Interviewer: The target is Ribonuclease PH: MKRTAVLRRLRRAARDAGVSYDVVELTNHTGVVVGGVRSTLGRHTEIDDVTVRKFFDQYATVLGKGWWR

The starting nanobody, numbered sequentially, is: QVQLVESGGGLVQTGDSLRLSCAASGRTFSTYRMGWFRQAPGKERELVAAIVANGRYTYYADFAKGRFTISRDNAKNMLYLRMSSLKPEDTAVYYCAAYKPSGPFEYAENAAYWGQGTQVTVSS

This is the structural model for those sequences.
């Protein structure tokens, strides 16, 4: 999945859920804070599906379990 | 600023069903995650159910699963809680809440606005 598509899907889900979405550029990664839950995403153009699902699951406490399905 | 007013509480018997309503006014209701909390005498306020702003995802406390249904109607600025198979243990004041844009559903401190509450009493 394209990195830009991963971030776009997450931003849209945050808006639709009613939670904040913030991006903070770090030295080697992008920090992504959704509803106060922080994680990081690498800068590779393509991200494998397993990594994408694990990344999305980290926000389940503010977006809902399985929100990305 | 959001104002929330609950209604639909009352005295019912074990096994009955009851629907609570929450009318919202003020700023855009459709942008808030919403929840129902309850507080029994001598206990802490606890989450019953929560729903995301667009209504697509819901969350239920374990005691509510299979018995309670949260829903919202963003066109009418209404939040609902349908309660079925009621037990004396469900006796509490039930509160409507609008969440801050951050923090997990489970914690009452993540709510920004509260209603005054509606009493539900379930007799044996």
């Amino acid at each position: 999945m394209k990195r830009t598509a991963v971030l776009r899907r997450l931003r849209r889900a945050a808006r639709d859920a009613g939670v904040s979405y913030d991006v903070v550029e770090l030295t080697n990664h992008t920090g992504v804070v959704v509803g106060g839950v922080r994680s990081t995403l690498g800068r590779h153009t393509e991200i494998d599906d397993v990594t994408v699902r694990k990344f999305f699951d980290q926000y389940a406490t503010v977006l809902g379990k399985g929100w990305w399905r | 600023q959001v104002q929330l007013v609950e209604s639909g509480g009352g005295l019912v018997q074990t096994g009955d069903s009851l629907r609570l309503s929450c009318a919202a006014s003020g700023r855009t209701f459709s942008t808030y995650r919403m929840g129902w909390f309850r507080q029994a005498p001598g206990k802490e306020r606890e989450l019953v159910a929560a729903i995301v702003a667009n209504g697509r995802y819901t969350y239920y406390a374990d005691f509510a699963k299979g018995r309670f249904t949260i829903s919202r109607d963003n066109a009418k600025n209404m939040l609902y809680l349908r309660m079925s198979s009621l037990k004396p243990e469900d006796t509490a004041v039930y509160y409507c809440a609008a969440y801050k844009p951050s923090g997990p559903f489970e914690y009452a401190e993540n709510a920004a606005y509260w209603g005054q509450g509606t009493q539900v009493t379930v007799s044996s």

All structures and binding effects discussed here are predicted, not measured.

The first candidate puts Tyr57Ile+Gly103Arg into the binder. What happens?

Designer: Tyr57, in CDR2, grazes target Leu63, Gly64 and Lys65, while Gly103, in CDR3, shares a backbone hydrogen bond with target Gly35. The candidate ranks far lower, with no reliable binding mode. An arginine may not fit where the backbones meet, though either mutation could be responsible.

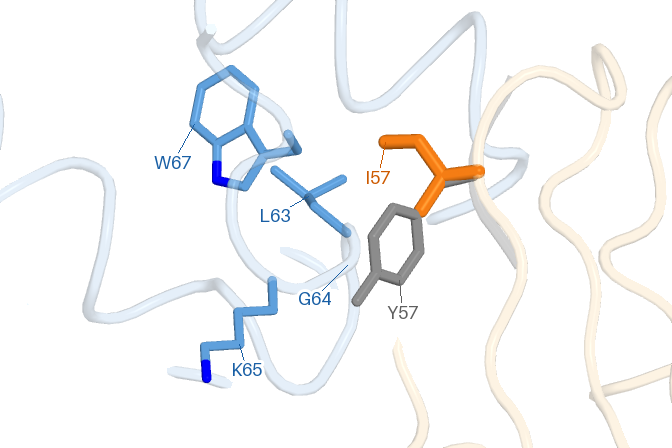
Tyr57Ile is overlaid on the earlier pose, with the old side chain gray, the new one orange, and target Leu63, Gly64, Lys65 and Trp67 blue. In every panel, a dashed line is a polar contact in that particular model; the discussion ignores those that don't recur across predictions.

Interviewer: What about Thr31Arg+Arg33Gly in CDR1?

Designer: Thr31 brushes target Gly18, and Arg33 rests against target Val19. Computed binding drops sharply, and the pose becomes uncertain. Glycine has no side chain to cover the valine, which may contribute.

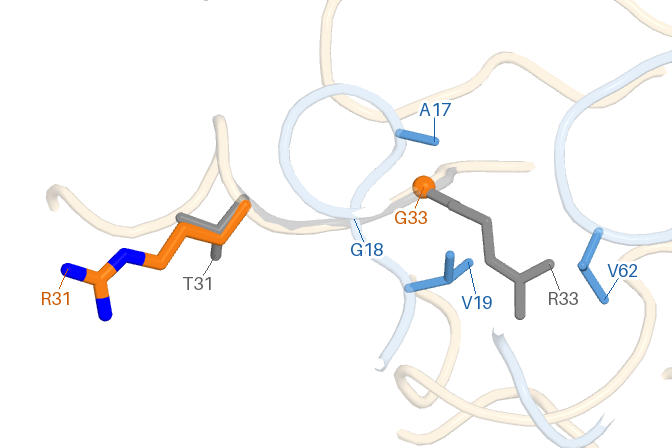
Thr31Arg+Arg33Gly is overlaid on the earlier pose near target Gly18 and Val19.

Interviewer: And Arg33Ile+Ala53Tyr+Arg56Trp?

Designer: Arg33 covers target Val19. In CDR2, Ala53 meets target Ala17 through packing and a backbone hydrogen bond, while Arg56 has no lasting contact. The combination is predicted to be very harmful, leaving no dependable pose. Tyrosine may be too bulky for that close approach.

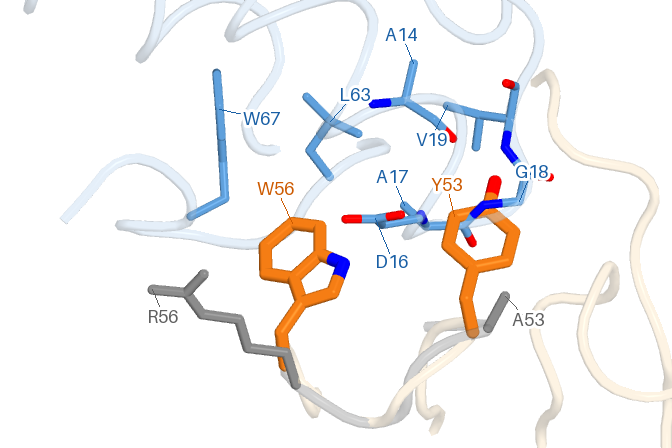
Ala53Tyr+Arg56Trp is overlaid on the earlier pose near target Asp16, Ala17 and Trp67.

Interviewer: What does Arg56Phe do alone?

Designer: Replacing that unengaged arginine is predicted to be neutral. Phenylalanine finds no steady partner either, and the starting design remains the current lead.

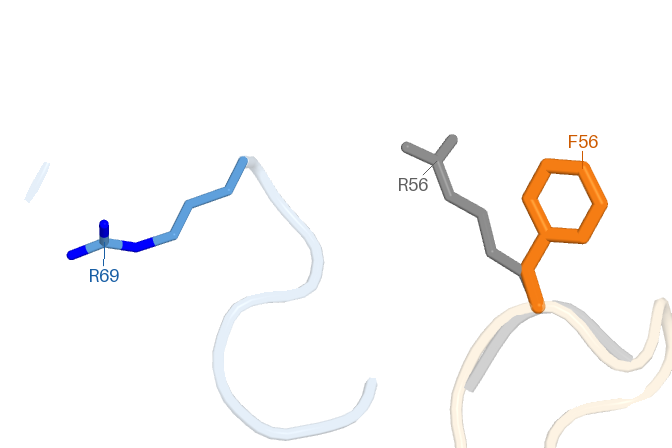
Arg56Phe is shown with target Arg69.

Interviewer: How does Pro101Lys+Pro104Ser fare in CDR3?

Designer: Pro101 lies against target Val19 and shares a backbone hydrogen bond with target Ser20. Pro104 rests on target Thr61. The candidate ranks higher and becomes the current lead. Lys101 keeps the backbone bond but loses the packing, and Ser104 only skims target Thr61 and Val62. These contacts don't explain the gain, though removing two prolines might let the loop settle more comfortably.

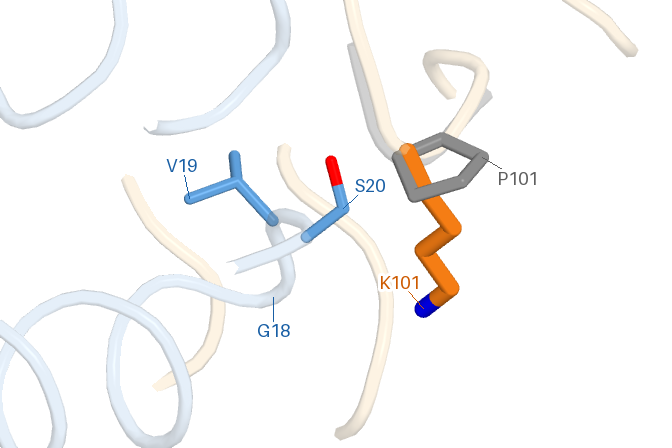
Pro101Lys is shown with target Gly18, Val19 and Ser20.

Interviewer: What if Thr31Asn is added?

Designer: Thr31 sits at the fringe, just reaching target Gly18. The mutation is predicted to be harmless but is not kept. Asparagine makes the same faint contact, and a new hydrogen bond from binder Ser102 to target Ser20 brings no evident benefit.

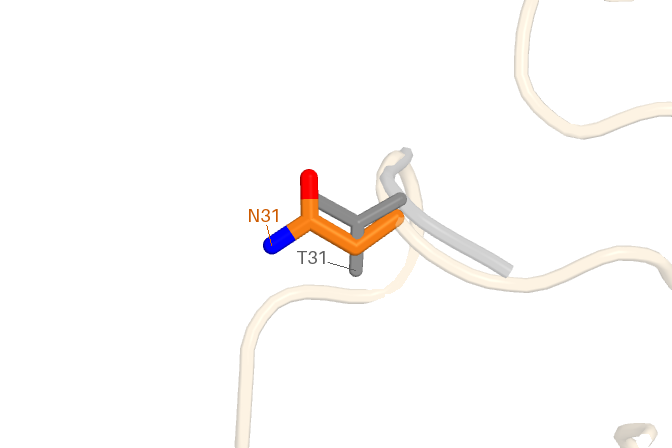
Thr31Asn is shown with no target residue near enough to draw.

Interviewer: How about Asn54Asp+Ser104Thr+Phe105Tyr?

Designer: Asn54 packs against target Asp16, their backbones hydrogen-bonded. Ser104 skims target Thr61 and Val62, while Phe105 contacts both, plus target Gly64, and shares a backbone bond with that threonine. The trio is predicted to destabilize the complex greatly, and no clear pose emerges. Repulsion between the new aspartate and target Asp16 is plausible, but its effect isn't isolated.

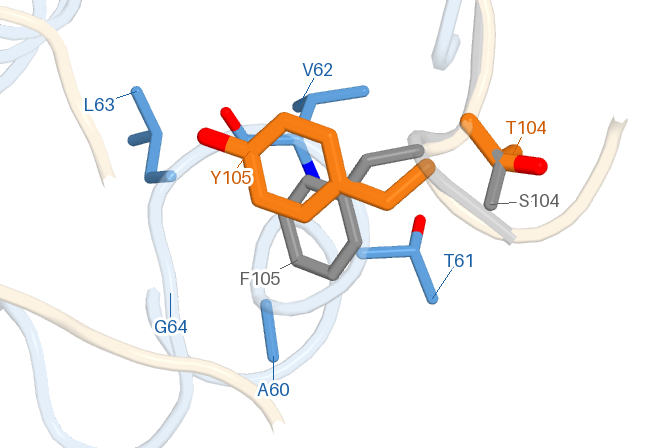
Ser104Thr+Phe105Tyr is overlaid on the earlier pose near target Thr61, Val62 and Gly64.

Interviewer: And Tyr57Phe+Tyr59Ala+Gly103Ser?

Designer: In the current lead, Tyr57 leans on target Gly66 and Trp67 and hydrogen-bonds to the latter's backbone. Tyr59 grazes target Ala60, and Gly103 bonds to target Gly35. This ranks much lower, without a convincing pose. The lost hydroxyl at 57, the lost ring at 59 or crowding at 103 could each matter.

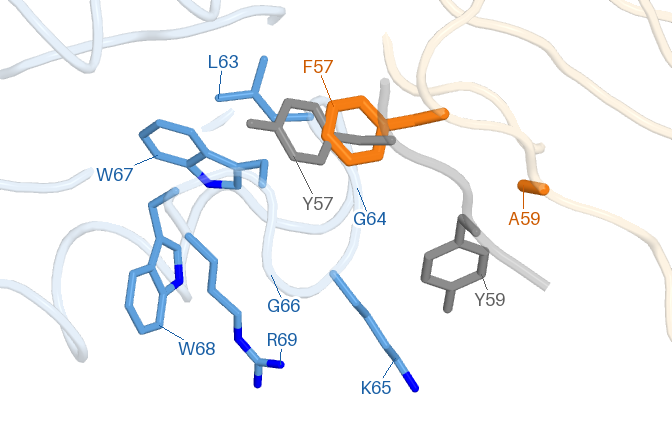
Tyr57Phe+Tyr59Ala is shown with the target stretch from Leu63 to Arg69.

Interviewer: What comes of Ser102Asp?

Designer: Ser102 sits against target Gly35. Computed binding goes up greatly, making this the current lead. Asp102 keeps that contact, packs against target Ser20, and hydrogen-bonds to both its backbone and side chain. A carboxylate can accept bonds from an amide and a hydroxyl together, which probably explains the fit.

Elsewhere, binder Arg33 gains a bond to the target Val62 backbone, and binder Tyr59 settles onto target Ala60. Binder Lys101 trades its bond with target Ser20 for contact with target Val19, while binder Ala53 loses its packing against target Ala17.

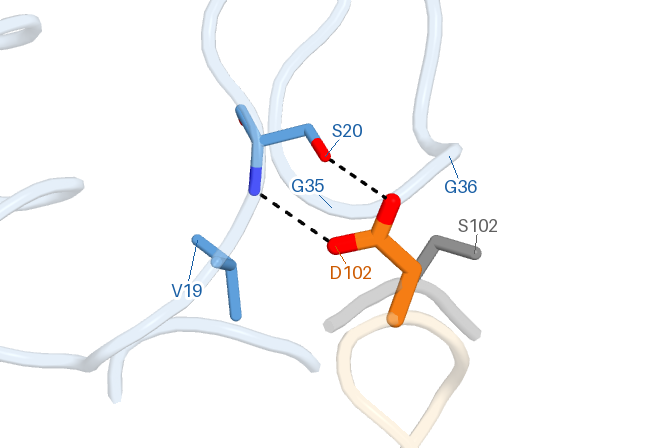
Ser102Asp is shown with target Val19, Ser20, Gly35 and Gly36.

Interviewer: What about Val52Leu+Asp102Trp+Gly103Asp?

Designer: Val52 nestles against target Ala17 and Leu63, Asp102 holds target Ser20, and Gly103 bonds to target Gly35. The set is predicted to be strongly deleterious, and the binder cannot be placed reliably. Tryptophan cannot reproduce the carboxylate's bonds, and all three larger residues may crowd the interface.

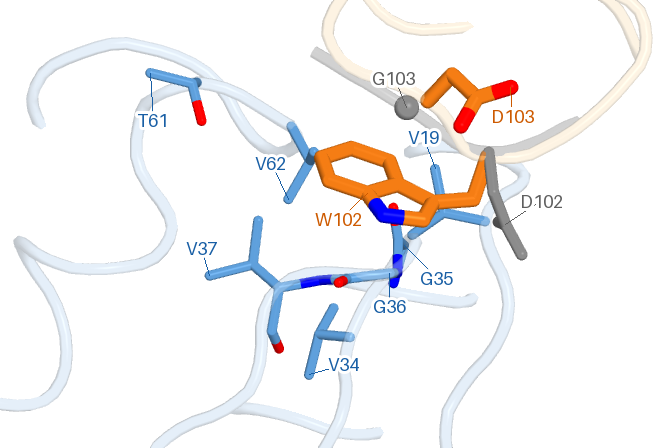
Asp102Trp+Gly103Asp is overlaid on the earlier pose near target Val19, Gly35 and Gly36.

Interviewer: And Arg33Met+Ala53Gly+Asp102Pro?

Designer: Arg33 engages target Val19 and Val62, Ala53 bonds to target Ala17, and Asp102 bonds to target Ser20. Computed binding falls steeply, with no settled pose. Neither methionine nor proline can replace the original side-chain hydrogen bonds, a likely part of the cost.

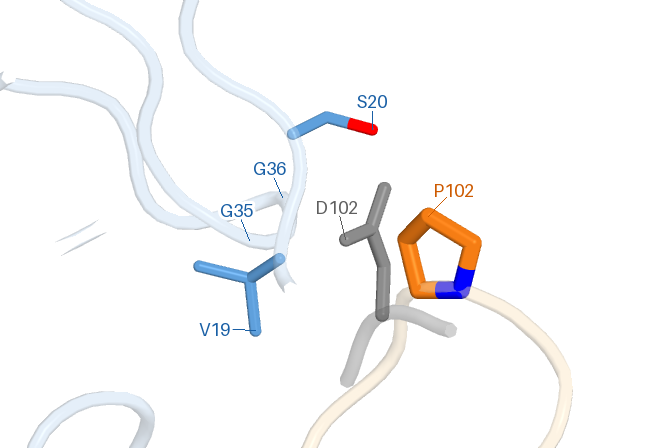
Asp102Pro is overlaid on the earlier pose near target Ser20 and Gly35.

Interviewer: How does Thr31Ile+Tyr59Lys+Gly103His do?

Designer: Thr31 brushes target Gly18, Tyr59 covers target Ala60 and Thr61, and Gly103 pairs with target Gly35. The candidate ranks far lower, its placement unresolved. Again a large loss accompanies a side chain at 103, though removing the tyrosine ring may also hurt.

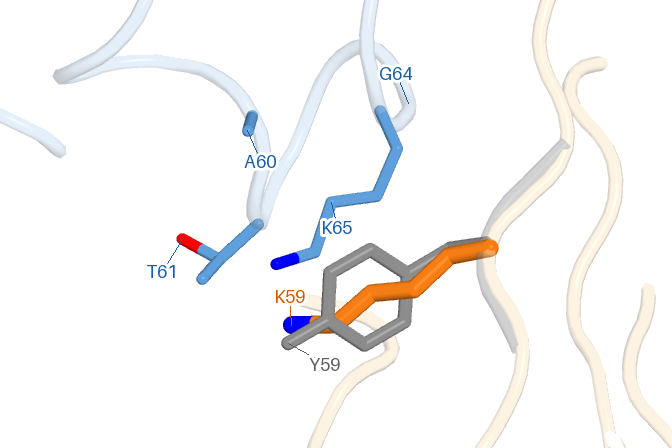
Tyr59Lys is overlaid on the earlier pose near target Ala60, Thr61 and Lys65.

Interviewer: What does Lys101Arg do?

Designer: Lys101 lies against target Val19. The swap is predicted to be neutral, so the current lead stands. Arginine, similarly long and positive, keeps that contact, although binder Asp102 loses its packing against target Ser20.

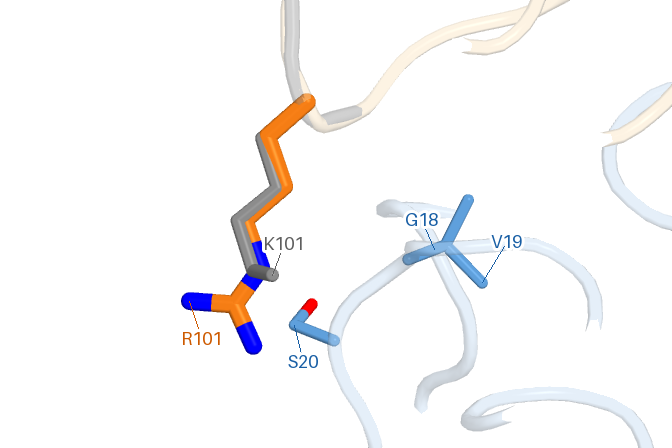
Lys101Arg is shown with target Gly18, Val19 and Ser20.

Interviewer: And Val52Ala+Lys101Arg+Phe105Tyr?

Designer: Val52 contacts target Ala17 and Leu63, Lys101 meets target Val19, and Phe105 rests on target Thr61 and Val62. Together the mutations are predicted to be beneficial, and all three enter the current lead.

Tyr105 keeps the phenylalanine's contacts, adds packing against target Leu63, and hydrogen-bonds to the backbones of target Val62 and Leu63. Ala52 touches only target Ala17, and Arg101 moves onto target Ser20, where binder Asp102 loses packing. Binder Tyr57 gives up its bond to target Trp67 but gains contact with target Ala13, Ala17 and Leu63. The added hydroxyl and the room freed at 52 may cooperate, since Lys101Arg alone makes little difference, but neither can be credited separately.

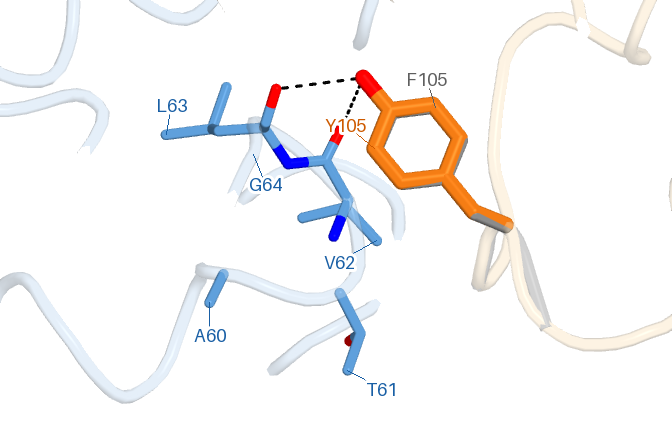
Phe105Tyr is shown with target Thr61, Val62 and Leu63.

Interviewer: What happens with Arg56Lys+Ser104Lys?

Designer: Arg56 now forms a salt bridge with target Asp16, and Ser104 skims target Thr61 and Val62. Computed binding is essentially unchanged, and neither mutation is kept. Lys56 loses the bridge while Lys104 lies against target Val37 and Thr61, so the effects may cancel or both be small.

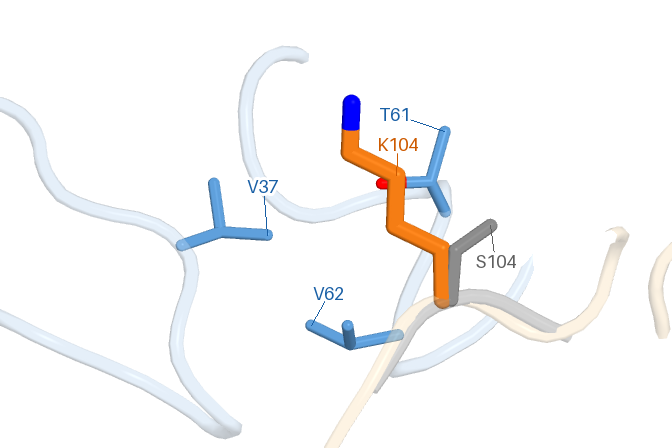
Ser104Lys is shown with target Val37, Thr61 and Val62.

Interviewer: And Tyr57Glu+Asp102Arg?

Designer: Tyr57 spans target Ala13, Ala17, Leu63 and Trp67, while Asp102 bonds to target Ser20. The pair is predicted to be severely harmful and yields no trustworthy pose. Glutamate probably suits that hydrophobic patch poorly, and arginine's side chain cannot accept the aspartate's hydrogen bonds.

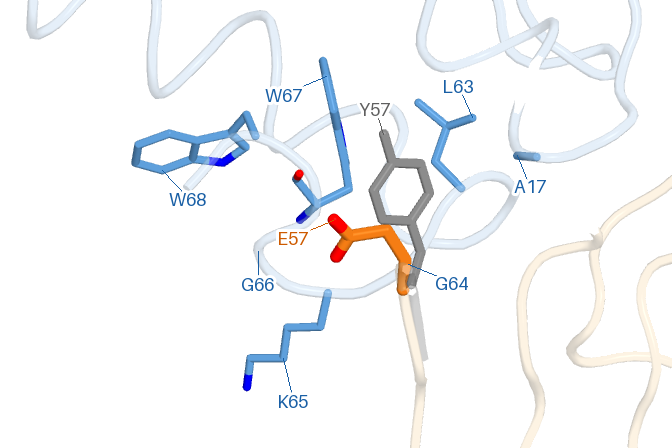
Tyr57Glu is overlaid on the earlier pose near target Ala17, Leu63 and Trp67.

Interviewer: Which design ranks highest overall?

Designer: The one carrying Val52Ala+Pro101Arg+Ser102Asp+Pro104Ser+Phe105Tyr, which ranks far above the start and has a confidently predicted interface: QVQLVESGGGLVQTGDSLRLSCAASGRTFSTYRMGWFRQAPGKERELVAAIAANGRYTYYADFAKGRFTISRDNAKNMLYLRMSSLKPEDTAVYYCAAYKRDGSYEYAENAAYWGQGTQVTVSS

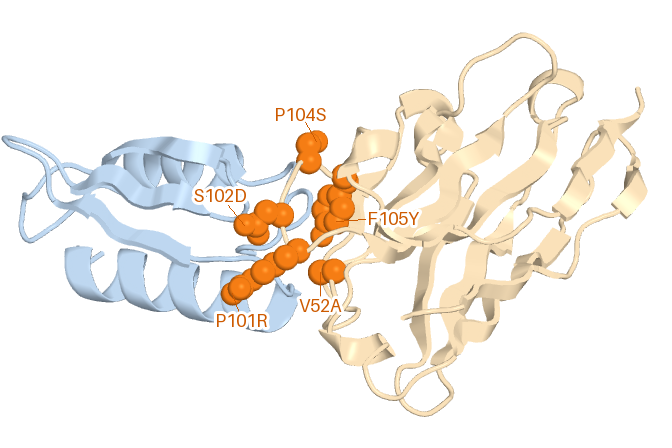
The final complex shows the target in pale blue and the binder in pale orange, with side chains that differ from the start as orange spheres.

Interviewer: What does this target want from a binder?

Designer: The predictions favor hydrogen bonds to its exposed backbone, supported by hydrophobic packing. The clearest preference is aspartate at binder position 102, facing target Ser20. Evidence from combined mutations supports tyrosine at 105 along target Thr61 to Leu63, tyrosines at 57 and 59 for packing, and arginine at 33 reaching target Val19 and Val62. Small residues at binder 52 and 53 and an uncharged asparagine at 54 appear to suit the target helix at Asp16 and Ala17, while glycine at 103 suits the close approach to target Gly35.

Binder positions 31, 56, 101 and 104 allow some variety, though the predictions favor replacing the proline pair. They argue against a side chain at 103, bulk at 52 or 53, negative charge at 54 or 57, and losing binder Arg33 or Asp102. Each of those warnings is an inference from candidates carrying several mutations.